An antibody Fv against an ArnR1-like winged helix-turn-helix protein

A helical glutamate, ringed by antibody side chains, marked the site at which an Fv met its target, an ArnR1-like winged helix-turn-helix domain-containing protein from Spirosoma. All structures and binding effects described here were computed rather than measured.

Target sequence, possibly a single domain: MIITFAQYCILTATYNGATASEVQCKTTLNPLMINFYLNELLKSGFVMIVEQKNTEPLRYEVSELGLIYIEDYERANPELVIRRATYEAGKQ

Starting antibody, numbered sequentially along each chain: VH: EVQLVESGGDLVKPGGSLKLSCAASGFTFSDSSMSWVRQTPDKRLEWVATITSLRSRTYYPDTVKGRFTISRDNAKNTLYLQMSSLKSEDTAMYYCTRRVIETDHNYRPMDYWGQGTSVTVSS VL: NIMMTQSPSSLAVSAGEKVTMNCKSSQSLVQGYYGNNRLAWYQQKPGQSPKLLIYWASTRESGVPDRFTGSGSGTDFTLTISSVQTEDLAVYYCHQSYNERHLTFGGGTKLEIK

Backbone model:
């Protein structure tokens, strides 16, 4: 199974946990569709819920399965791997 | 043949520290997520730590978080559990387990367990 | 966290009899593209480590006799042994792997042979 670019963006945005609002800020995706995408990824087991308190927004984190699909997507799109490595190095 | 051999279990006093090891063979260790599961004297099974194959993410229940540290050395095919601030409630048989993420969409559960190493925390 | 409740806590049967034991989870364990239940059954014989019997609620692990049958979906699961043998003396545990951040086990069902 091959994930879409939208799914890839959301999965990478949730590496260290993110709320739907944080995913919206980290991606260029249609903000009206963010909750739909997150719910579909949750059902598929590609993301998981980290915290579930009644008064706090849900936080999503990419699952171990989701990490496999990120790696497969990046393997098929090596230009993304180069840009990510550059971004990560710049943060340090 | 898959093998998991735990070692390092001992008798320790409350507040003490202990490091458990698990030597793995017969499979590609770096491709597997690894866990420690303990069995208390009342025969209950309690998960105590996981380290994933990808990104080496670690997870712990609140009962051991901050006291236990799981780690792995893929070059030595060895899993570790560093335990500190030990309590009598930590008395258990400690098992090393593996899980392989199989196929596009399916996790398999822990499919191999070692023989365990015994930890006793007593005055 | 997902609570796993097993019943009964123990039972005793004669060899050749049918045994049924139950496991309930506090939430649905259905997950993924294929809709598999993230539920496993383990067998622990005296003096041994746990051994995987059933995964995805109903799939037997390799080498497991076909007298062991897993069934159920969602929150209610059953392990059935169609004709119990003396070597089936063990404690049986259910286990959920739906939440990879917090794995849990049922309390176990002890099976004794009269």
């Amino acid at each position: 199974m091959i994930i879409t670019f939208a799914q890839y963006c959301i999965l990478t945005a949730t590496y260290n946990g993110a709320t739907a609002s944080e995913v919206q800020c980290k991606t260029t995706l249609n903000p009206l569709m963010i909750n739909f995408y997150l719910n579909e990824l949750l059902k598929s087991g590609f993301v998981m819920i980290v915290e579930q308190k009644n008064t706090e927004p849900l936080r999503y984190e990419v699952s171990e399965l989701g990490l496999i699909y990120i790696e497969d997507y990046e393997r098929a799109n090596p230009e993304l791997v180069i840009r990510r490595a550059t971004y990560e190095a710049g943060k340090q | 043949e898959v093998q998991l051999v735990e070692s390092g279990g001992d008798l320790v006093k409350p507040g003490g520290s202990l490091k458990l090891s698990c030597a793995a063979s017969g499979f590609t260790f770096s491709d597997s997520s690894m866990s420690w599961v303990r069995q208390t004297p009342d025969k209950r099974l309690e998960w105590v730590a996981t380290i994933t194959s990808l990104r080496s993410r670690t997870y712990y229940p609140d009962t051991v978080k901050g006291r236990f540290t799981i780690s792995r050395d893929n070059a030595k095919n060895t899993l570790y559990l560093q335990m500190s601030s030990l309590k009598s409630e930590d008395t258990a048989m400690y098992y090393c387990t593996r899980r392989v993420i199989e196929t596009d969409h399916n996790y398999r559960p822990m499919d191999y367990w070692g023989q365990g190493t015994s930890v006793t925390v007593s005055s | 966290n997902i609570m796993m409740t097993q019943s009964p806590s123990s039972l005793a049967v004669s060899a050749g009899e049918k045994v049924t034991m139950n496991c309930k989870s506090s939430q649905s364990l259905v997950q993924g593209y294929y809709g598999n239940n993230r539920l496993a059954w383990y067998q622990q014989k005296p003096g041994q480590s746990p051994k995987l019997l059933i995964y995805w609620a109903s799939t037997r692990e390799s080498g497991v006799p076909d007298r062991f049958t897993g069934s159920g979906s969602g929150t209610d699961f059953t392990l059935t042994i169609s004709s119990v043998q003396t070597e089936d003396l063990a404690v049986y545990y259910c286990h959920q792997s739906y939440n990879e951040r917090h794995l849990t086990f049922g309390g176990g069902t002890k099976l004794e042979i009269k």

That glutamate, the target's Glu64, formed a salt bridge with heavy-chain Arg99 and a hydrogen bond with heavy-chain Ser33. Leu65, Leu67 and Ile68 followed it along the helix, while Met48, Val50 and Glu61 lay on neighboring strands.

The first trial combined heavy-chain T52N with light-chain G32F and R101Y. Thr52 had rested against the target's Glu64, Gly32 had shared a backbone hydrogen bond with Lys43, and Arg101 had contacted Met48 and Val50 while pairing with Glu61. Predicted binding trailed far behind that of the starting design. No reliable pose emerged to explain the loss.

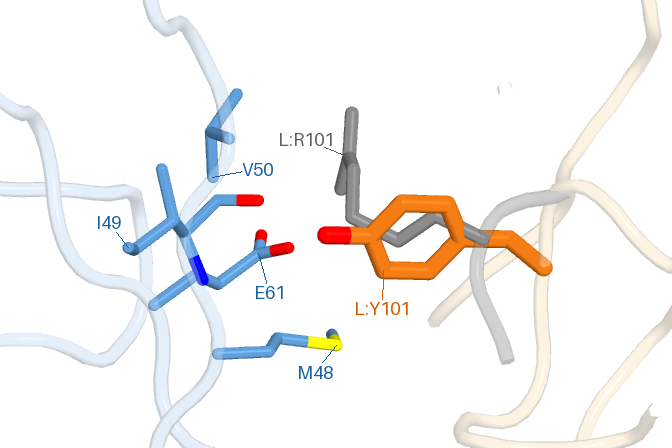
Light-chain R101Y, overlaid on the earlier pose, with the old side chain gray, the new one orange, and target Met48, Ile49, Val50 and Glu61 blue. Throughout, dashed lines are the polar contacts of just the one model drawn; the description keeps to bonds found in a majority of the models.

The second trial made heavy-chain R57N and light-chain G32I and Y33L. Arg57 had paired with the target's Glu61 and touched Val62 and Leu67, Gly32 had bonded to Lys43, and Tyr33 had grazed Met1 and Ser44. Modeling suggested much looser binding. The placement was uncertain, leaving the cause unresolved.

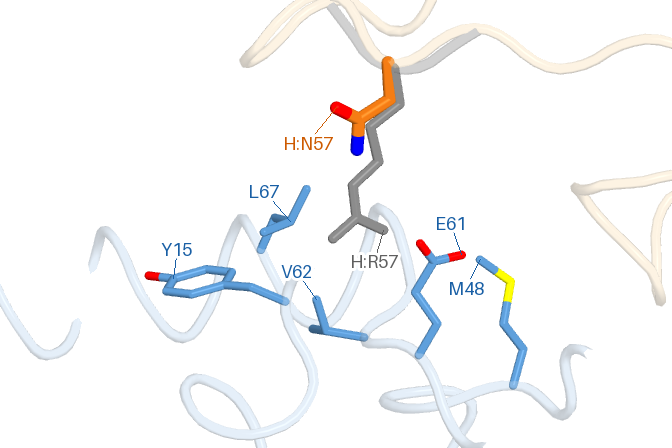
Heavy-chain R57N, overlaid on the earlier pose, near target Glu61, Val62 and Leu67.

Heavy-chain S33A, R55I and D104T came next. Ser33 and Arg55 had hydrogen-bonded to the target's Glu64 and Tyr15, respectively, while Asp104 had no lasting partner. The combination likely disfavored complex formation. Ile55 lay against Tyr15, Leu67 and Tyr87, and the Thr104 backbone bonded to Tyr69, but these contacts may not have repaid the lost side-chain hydrogen bonds.

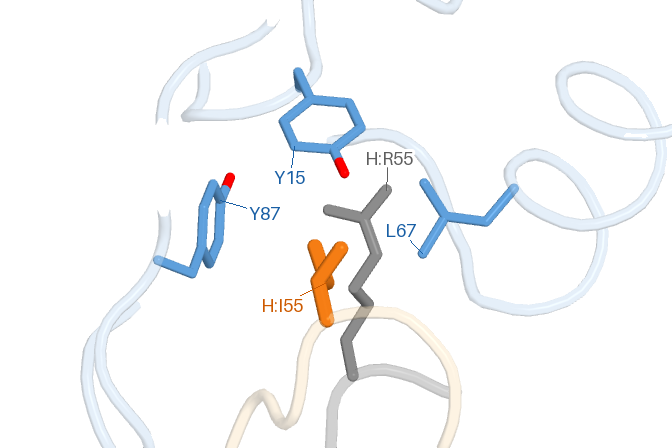
Heavy-chain R55I beside target Tyr15, Leu67 and Tyr87.

The fourth trial joined heavy-chain R57N and I101H to light-chain E100D. Arg57 had paired with the target's Glu61, Ile101 had touched Glu64 and Ile68, and Glu100 had bonded to the Glu64 backbone despite their like charges. The substitutions sharply reduced predicted affinity. Without a dependable pose, no single change could be blamed.

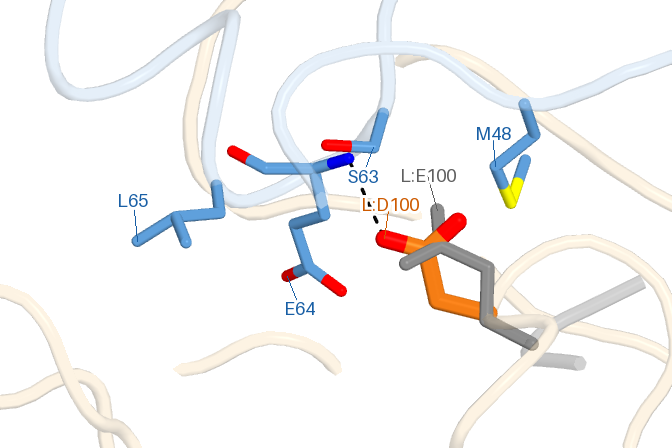
Light-chain E100D near target Met48, Ser63 and Glu64.

Heavy-chain S53N, R57L and H105I then replaced a serine that brushed the target's Glu64, the arginine paired with Glu61, and a histidine that skimmed Met1, Leu65 and Tyr69. Predicted binding fell short of the running best. The model again could not place the antibody with confidence.

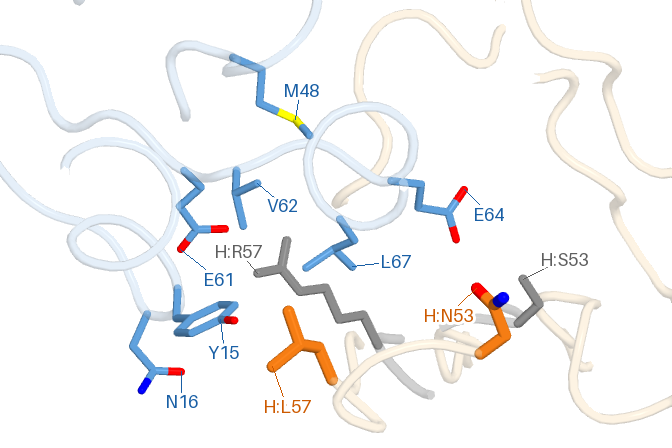
Heavy-chain R57L and S53N near target Glu61, Val62 and Glu64.

The sixth trial made heavy-chain S33N, R55I and Y107V. Ser33 had bonded to the target's Glu64, Arg55 to Tyr15, and Tyr107 to the backbone of Glu64 and Leu65. The modeled complex suggested looser binding. Asn33 kept its bond, but Ile55 and Val107 made only nonpolar contacts. R55I had now featured in two setbacks, hinting that a polar group was useful there, although it was never tested alone.

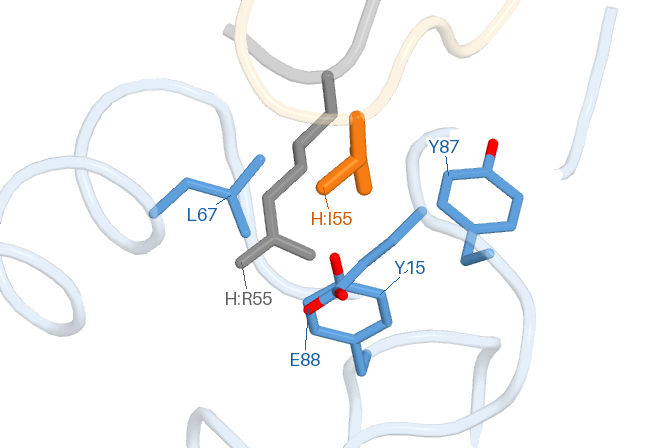
Heavy-chain R55I with target Tyr15, Leu67, Tyr87 and Glu88.

Heavy-chain H105R and Y107Q were next combined with light-chain Y33I. His105 and Tyr33 had only skirted the target, whereas Tyr107 had bonded to its backbone at Glu64 and Leu65. The set likely favored complex formation, and it became the running best. Arg105 stretched along Leu65, Ile68 and Tyr69 to form a salt bridge with Asp72. Gln107 touched Leu65, Ile33 met Met1, and heavy-chain Ser53 and Leu54 gained hydrogen bonds to Glu64. Arginine's long stem and charged tip plausibly suited a nonpolar surface ending in an acid, though the three changes shared the credit.

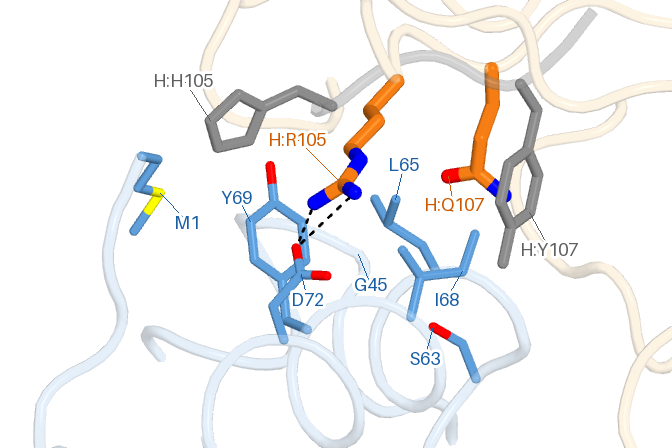
Heavy-chain H105R and Y107Q beside target Leu65, Ile68, Tyr69 and Asp72.

The eighth trial made heavy-chain N106F and P109E, at positions without steady contacts, and light-chain I33Y, where isoleucine had touched the target's Met1. The substitutions greatly reduced predicted affinity. Phe106 reached Leu65 and Tyr33 retained Met1, but heavy-chain Ser53 and Leu54 lost their bonds to Glu64. Added bulk or an altered loop shape may have unsettled the fit.

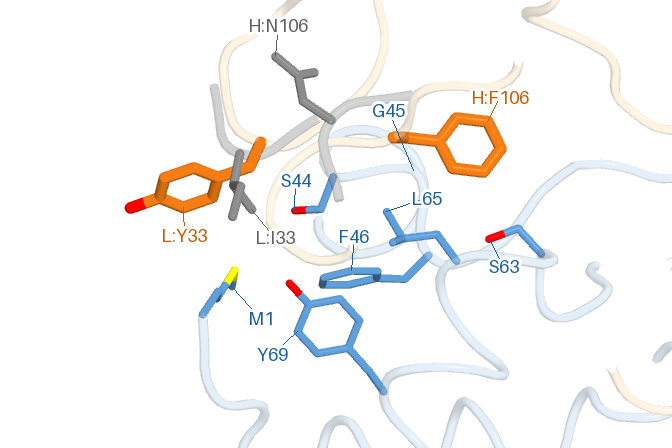
Light-chain I33Y and heavy-chain N106F near target Met1, Ser44 and Leu65.

Light-chain R101S, tried alone, replaced the arginine that lay across the target's Met48 and Val50 and paired with Glu61. Predicted binding surpassed that of the running best, and the change was kept. Ser101 touched Met48 and bonded to the Ile49 backbone. Light-chain Asn99 and Gln31 gained bonds to the backbone of Ile49 and Leu42, respectively, and heavy-chain Tyr59 met Glu61. A small residue apparently allowed a closer fit worth more than the salt bridge.

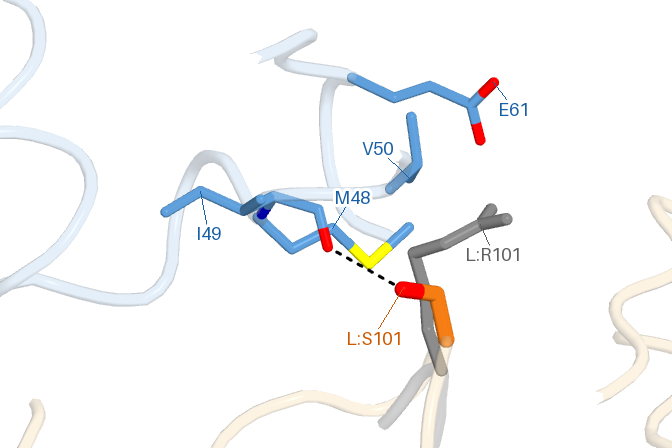
Light-chain R101S beside target Met48, Ile49, Val50 and Glu61.

Heavy-chain R57T shortened the other arginine paired with the target's Glu61, which had also bonded to the Val62 backbone. The modeled complex suggested little change in binding, and the running best stayed. Thr57 scarcely reached Glu61, and heavy-chain Ser33 and Arg99 lost their bonds to Glu64. These polar links seemed dispensable here, perhaps because water competes well for such groups.

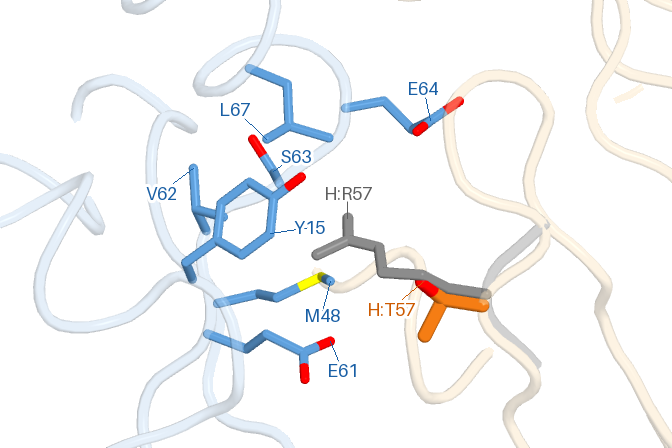
Heavy-chain R57T near target Glu61, Val62 and Glu64.

Heavy-chain S53K altered a residue whose backbone bonded to the target's Glu64. It likely left complex formation about the same and was not adopted. Lys53 kept the backbone bond without adding a salt bridge, which may explain why its charge brought no benefit.

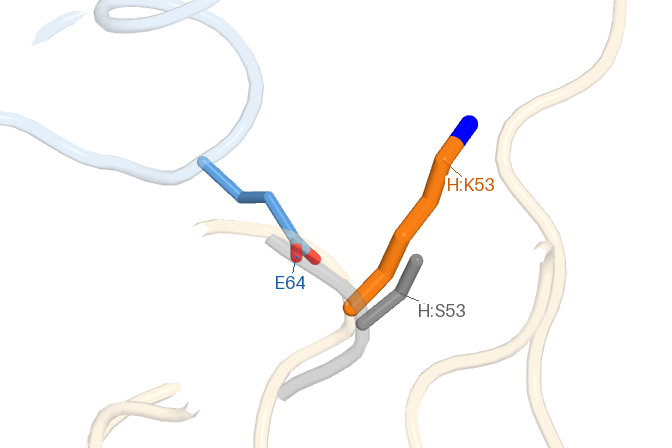
Heavy-chain S53K beside target Glu64.

The twelfth trial combined heavy-chain R57S and I101V with light-chain S101A. Arg57 had paired with the target's Glu61, Ile101 had touched Glu64 and Ile68, and Ser101 had met Met48 and Ile49. The substitutions enhanced predicted affinity, giving a new running best. Ser57 bonded to Tyr87 and Ala101 nestled against Met48 and Val50, while Val101 lost steady contact. Heavy-chain Arg55 took over the Glu61 salt bridge and Tyr59 reached Val50, although Ser33 and Arg99 released Glu64. Smaller side chains may together have made room for their neighbors.

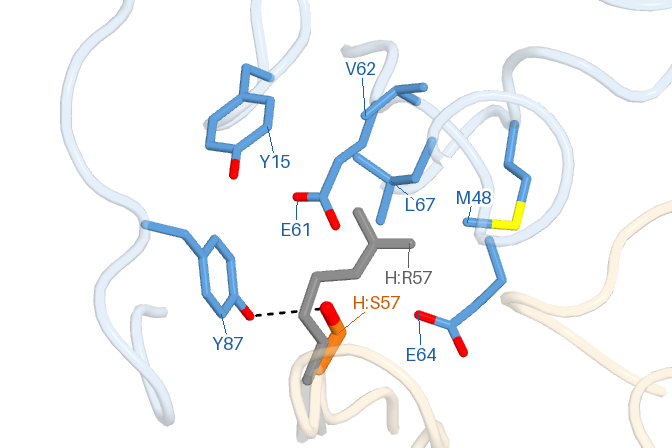
Heavy-chain R57S near target Glu61 and Tyr87.

Heavy-chain Y59V replaced a tyrosine that covered the target's Met48, Val50 and Glu61 and hydrogen-bonded to the last. Predicted binding fell far below that of the running best. Val59 found no stable partner and the pose shifted, suggesting that the ring's reach and breadth had anchored the antibody on the strands.

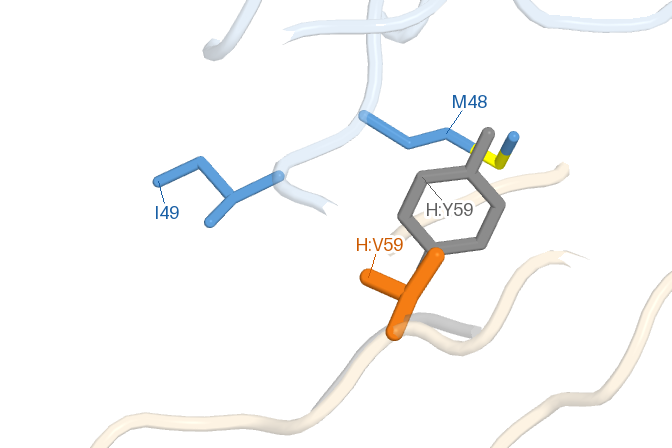
Heavy-chain Y59V near target Met48 and Ile49, with the old binder overlaid on the new pose.

Heavy-chain Q107Y and light-chain I33Y and A101R restored three original residues. Gln107 had touched the target's Leu65, Ile33 its Met1, and Ala101 its Met48 and Val50. Modeling pointed to much looser binding. Arg101 regained Glu61, but the antibody shifted, Tyr107 lacked steady contact, Tyr33 left Met1, and heavy-chain Leu54 lost Glu64. The larger residues probably no longer fitted the remodeled interface.

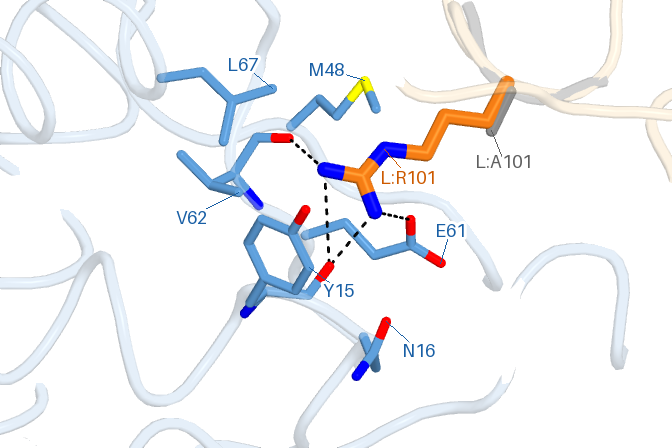
Light-chain A101R near target Met48, Glu61 and Val62, with the old binder overlaid on the new pose.

The fifteenth trial made heavy-chain T52E and Y59S with light-chain N99G. Thr52 had adjoined the target's Glu64, Tyr59 had covered the strands, and Asn99 had bonded to the Ile49 backbone. The set likely disfavored complex formation strongly. No trustworthy pose resulted, but losing the ring and placing an acid beside Glu64 were both plausible costs.

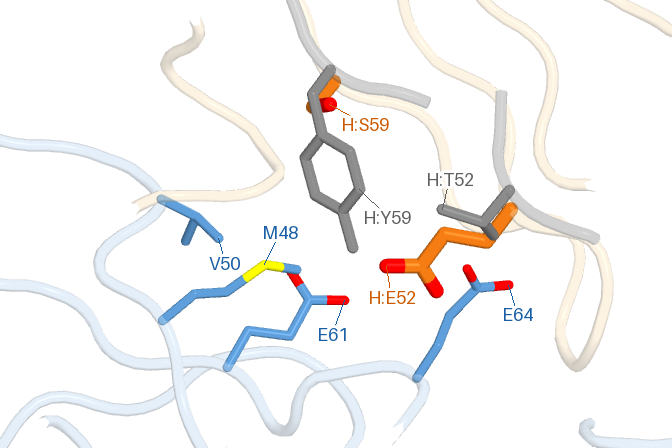
Heavy-chain T52E and Y59S near target Met48, Val50, Glu61 and Glu64.

Heavy-chain S53G, Y59F and R105P followed. Ser53 had bonded to the target's Glu64, Tyr59 to Glu61, and Arg105 to Asp72. The substitutions reduced predicted affinity. Gly53 kept only the backbone bond, Phe59 preserved the ring contacts without the hydrogen bond, and Pro105 merely brushed Leu65 and Tyr69. Any of these losses could have contributed.

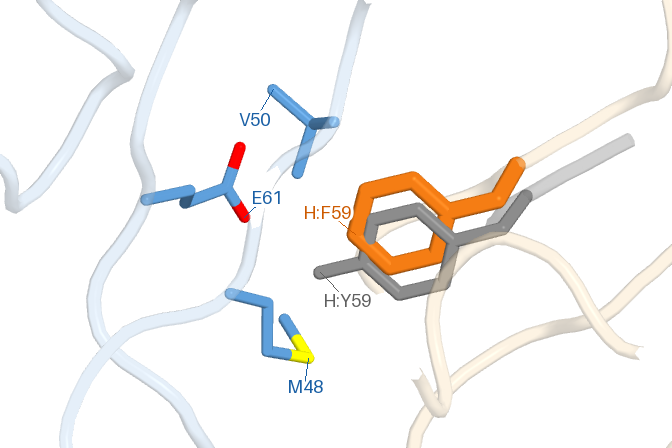
Heavy-chain Y59F against target Met48, Val50 and Glu61.

Light-chain N99P, alone, replaced the asparagine bonded to the target's Ile49 backbone. Predicted binding lagged far behind that of the running best. The pose was undetermined, but proline cannot donate a hydrogen bond and may also have distorted the loop.

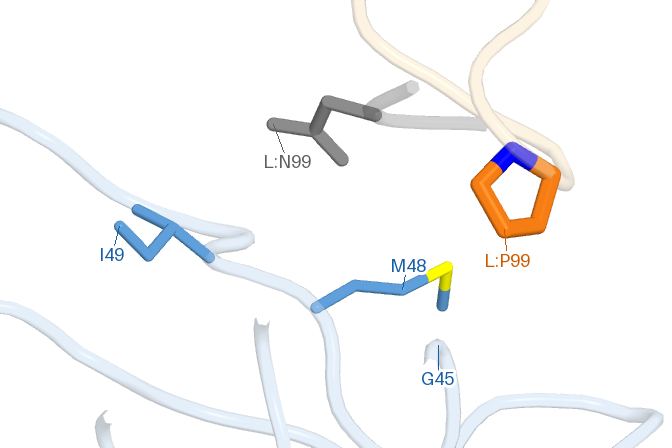
Light-chain N99P, overlaid on the earlier pose, near target Gly45, Met48 and Ile49.

Heavy-chain S53T and Y59M were combined with light-chain E100T. Ser53 had bonded to the target's Glu64, Tyr59 had spanned the strands, and Glu100 had grazed Met48. The modeled complex suggested much looser binding. In a different pose, Met59 met Tyr87, Thr53 skimmed Ile68 and Thr100 bonded to the Glu64 backbone. Flexible methionine perhaps could not stand in for the ring.

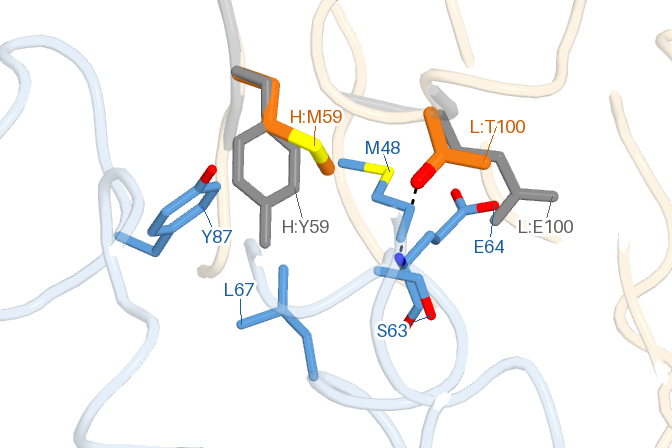
Heavy-chain Y59M and light-chain E100T near target Met48, Glu64 and Tyr87, with the old binder overlaid on the new pose.

The best design overall came from the twelfth trial, carrying heavy-chain R57S, I101V, H105R and Y107Q and light-chain Y33I and R101A. Its interface was modeled with confidence, and its predicted binding far exceeded that of the start.

Final sequence: VH: EVQLVESGGDLVKPGGSLKLSCAASGFTFSDSSMSWVRQTPDKRLEWVATITSLRSSTYYPDTVKGRFTISRDNAKNTLYLQMSSLKSEDTAMYYCTRRVVETDRNQRPMDYWGQGTSVTVSS VL: NIMMTQSPSSLAVSAGEKVTMNCKSSQSLVQGIYGNNRLAWYQQKPGQSPKLLIYWASTRESGVPDRFTGSGSGTDFTLTISSVQTEDLAVYYCHQSYNEAHLTFGGGTKLEIK

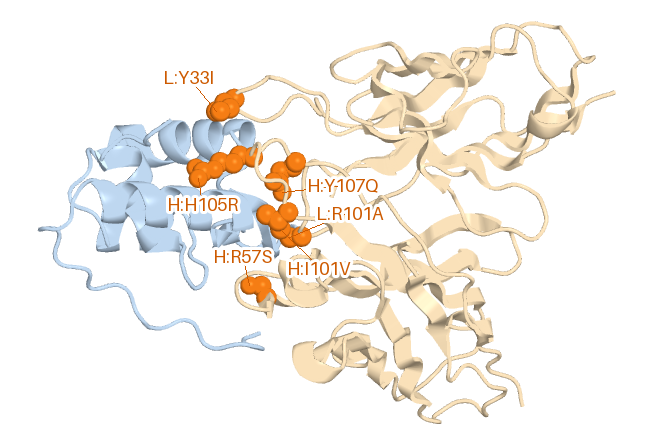
The final complex, with the target pale blue, the binder pale orange and the changed side chains as orange spheres.

The predictions favored a binder that gripped both helix and strands. On the helix, the target's Glu64 took hydrogen bonds from heavy-chain Ser53 and the Leu54 backbone, while Arg105 lay along Leu65, Ile68 and Tyr69 to reach Asp72. On the strands, Met48, Val50 and Glu61 called for an aromatic ring at heavy-chain 59, ideally tyrosine, and a small residue at light-chain 101. Light-chain Asn99 supplied a bond to the Ile49 backbone, and heavy-chain Arg55 paired with Glu61, leaving position 57 free to be small and polar.

The predictions argued most clearly against removing the ring at heavy-chain 59, placing proline at light-chain 99 or keeping arginine at light-chain 101. Less certainly, since the changes came in groups, they discouraged bulk at light-chain 32 and isoleucine at heavy-chain 55. Around the target's Glu61, a close fit appeared to matter more than additional salt bridges.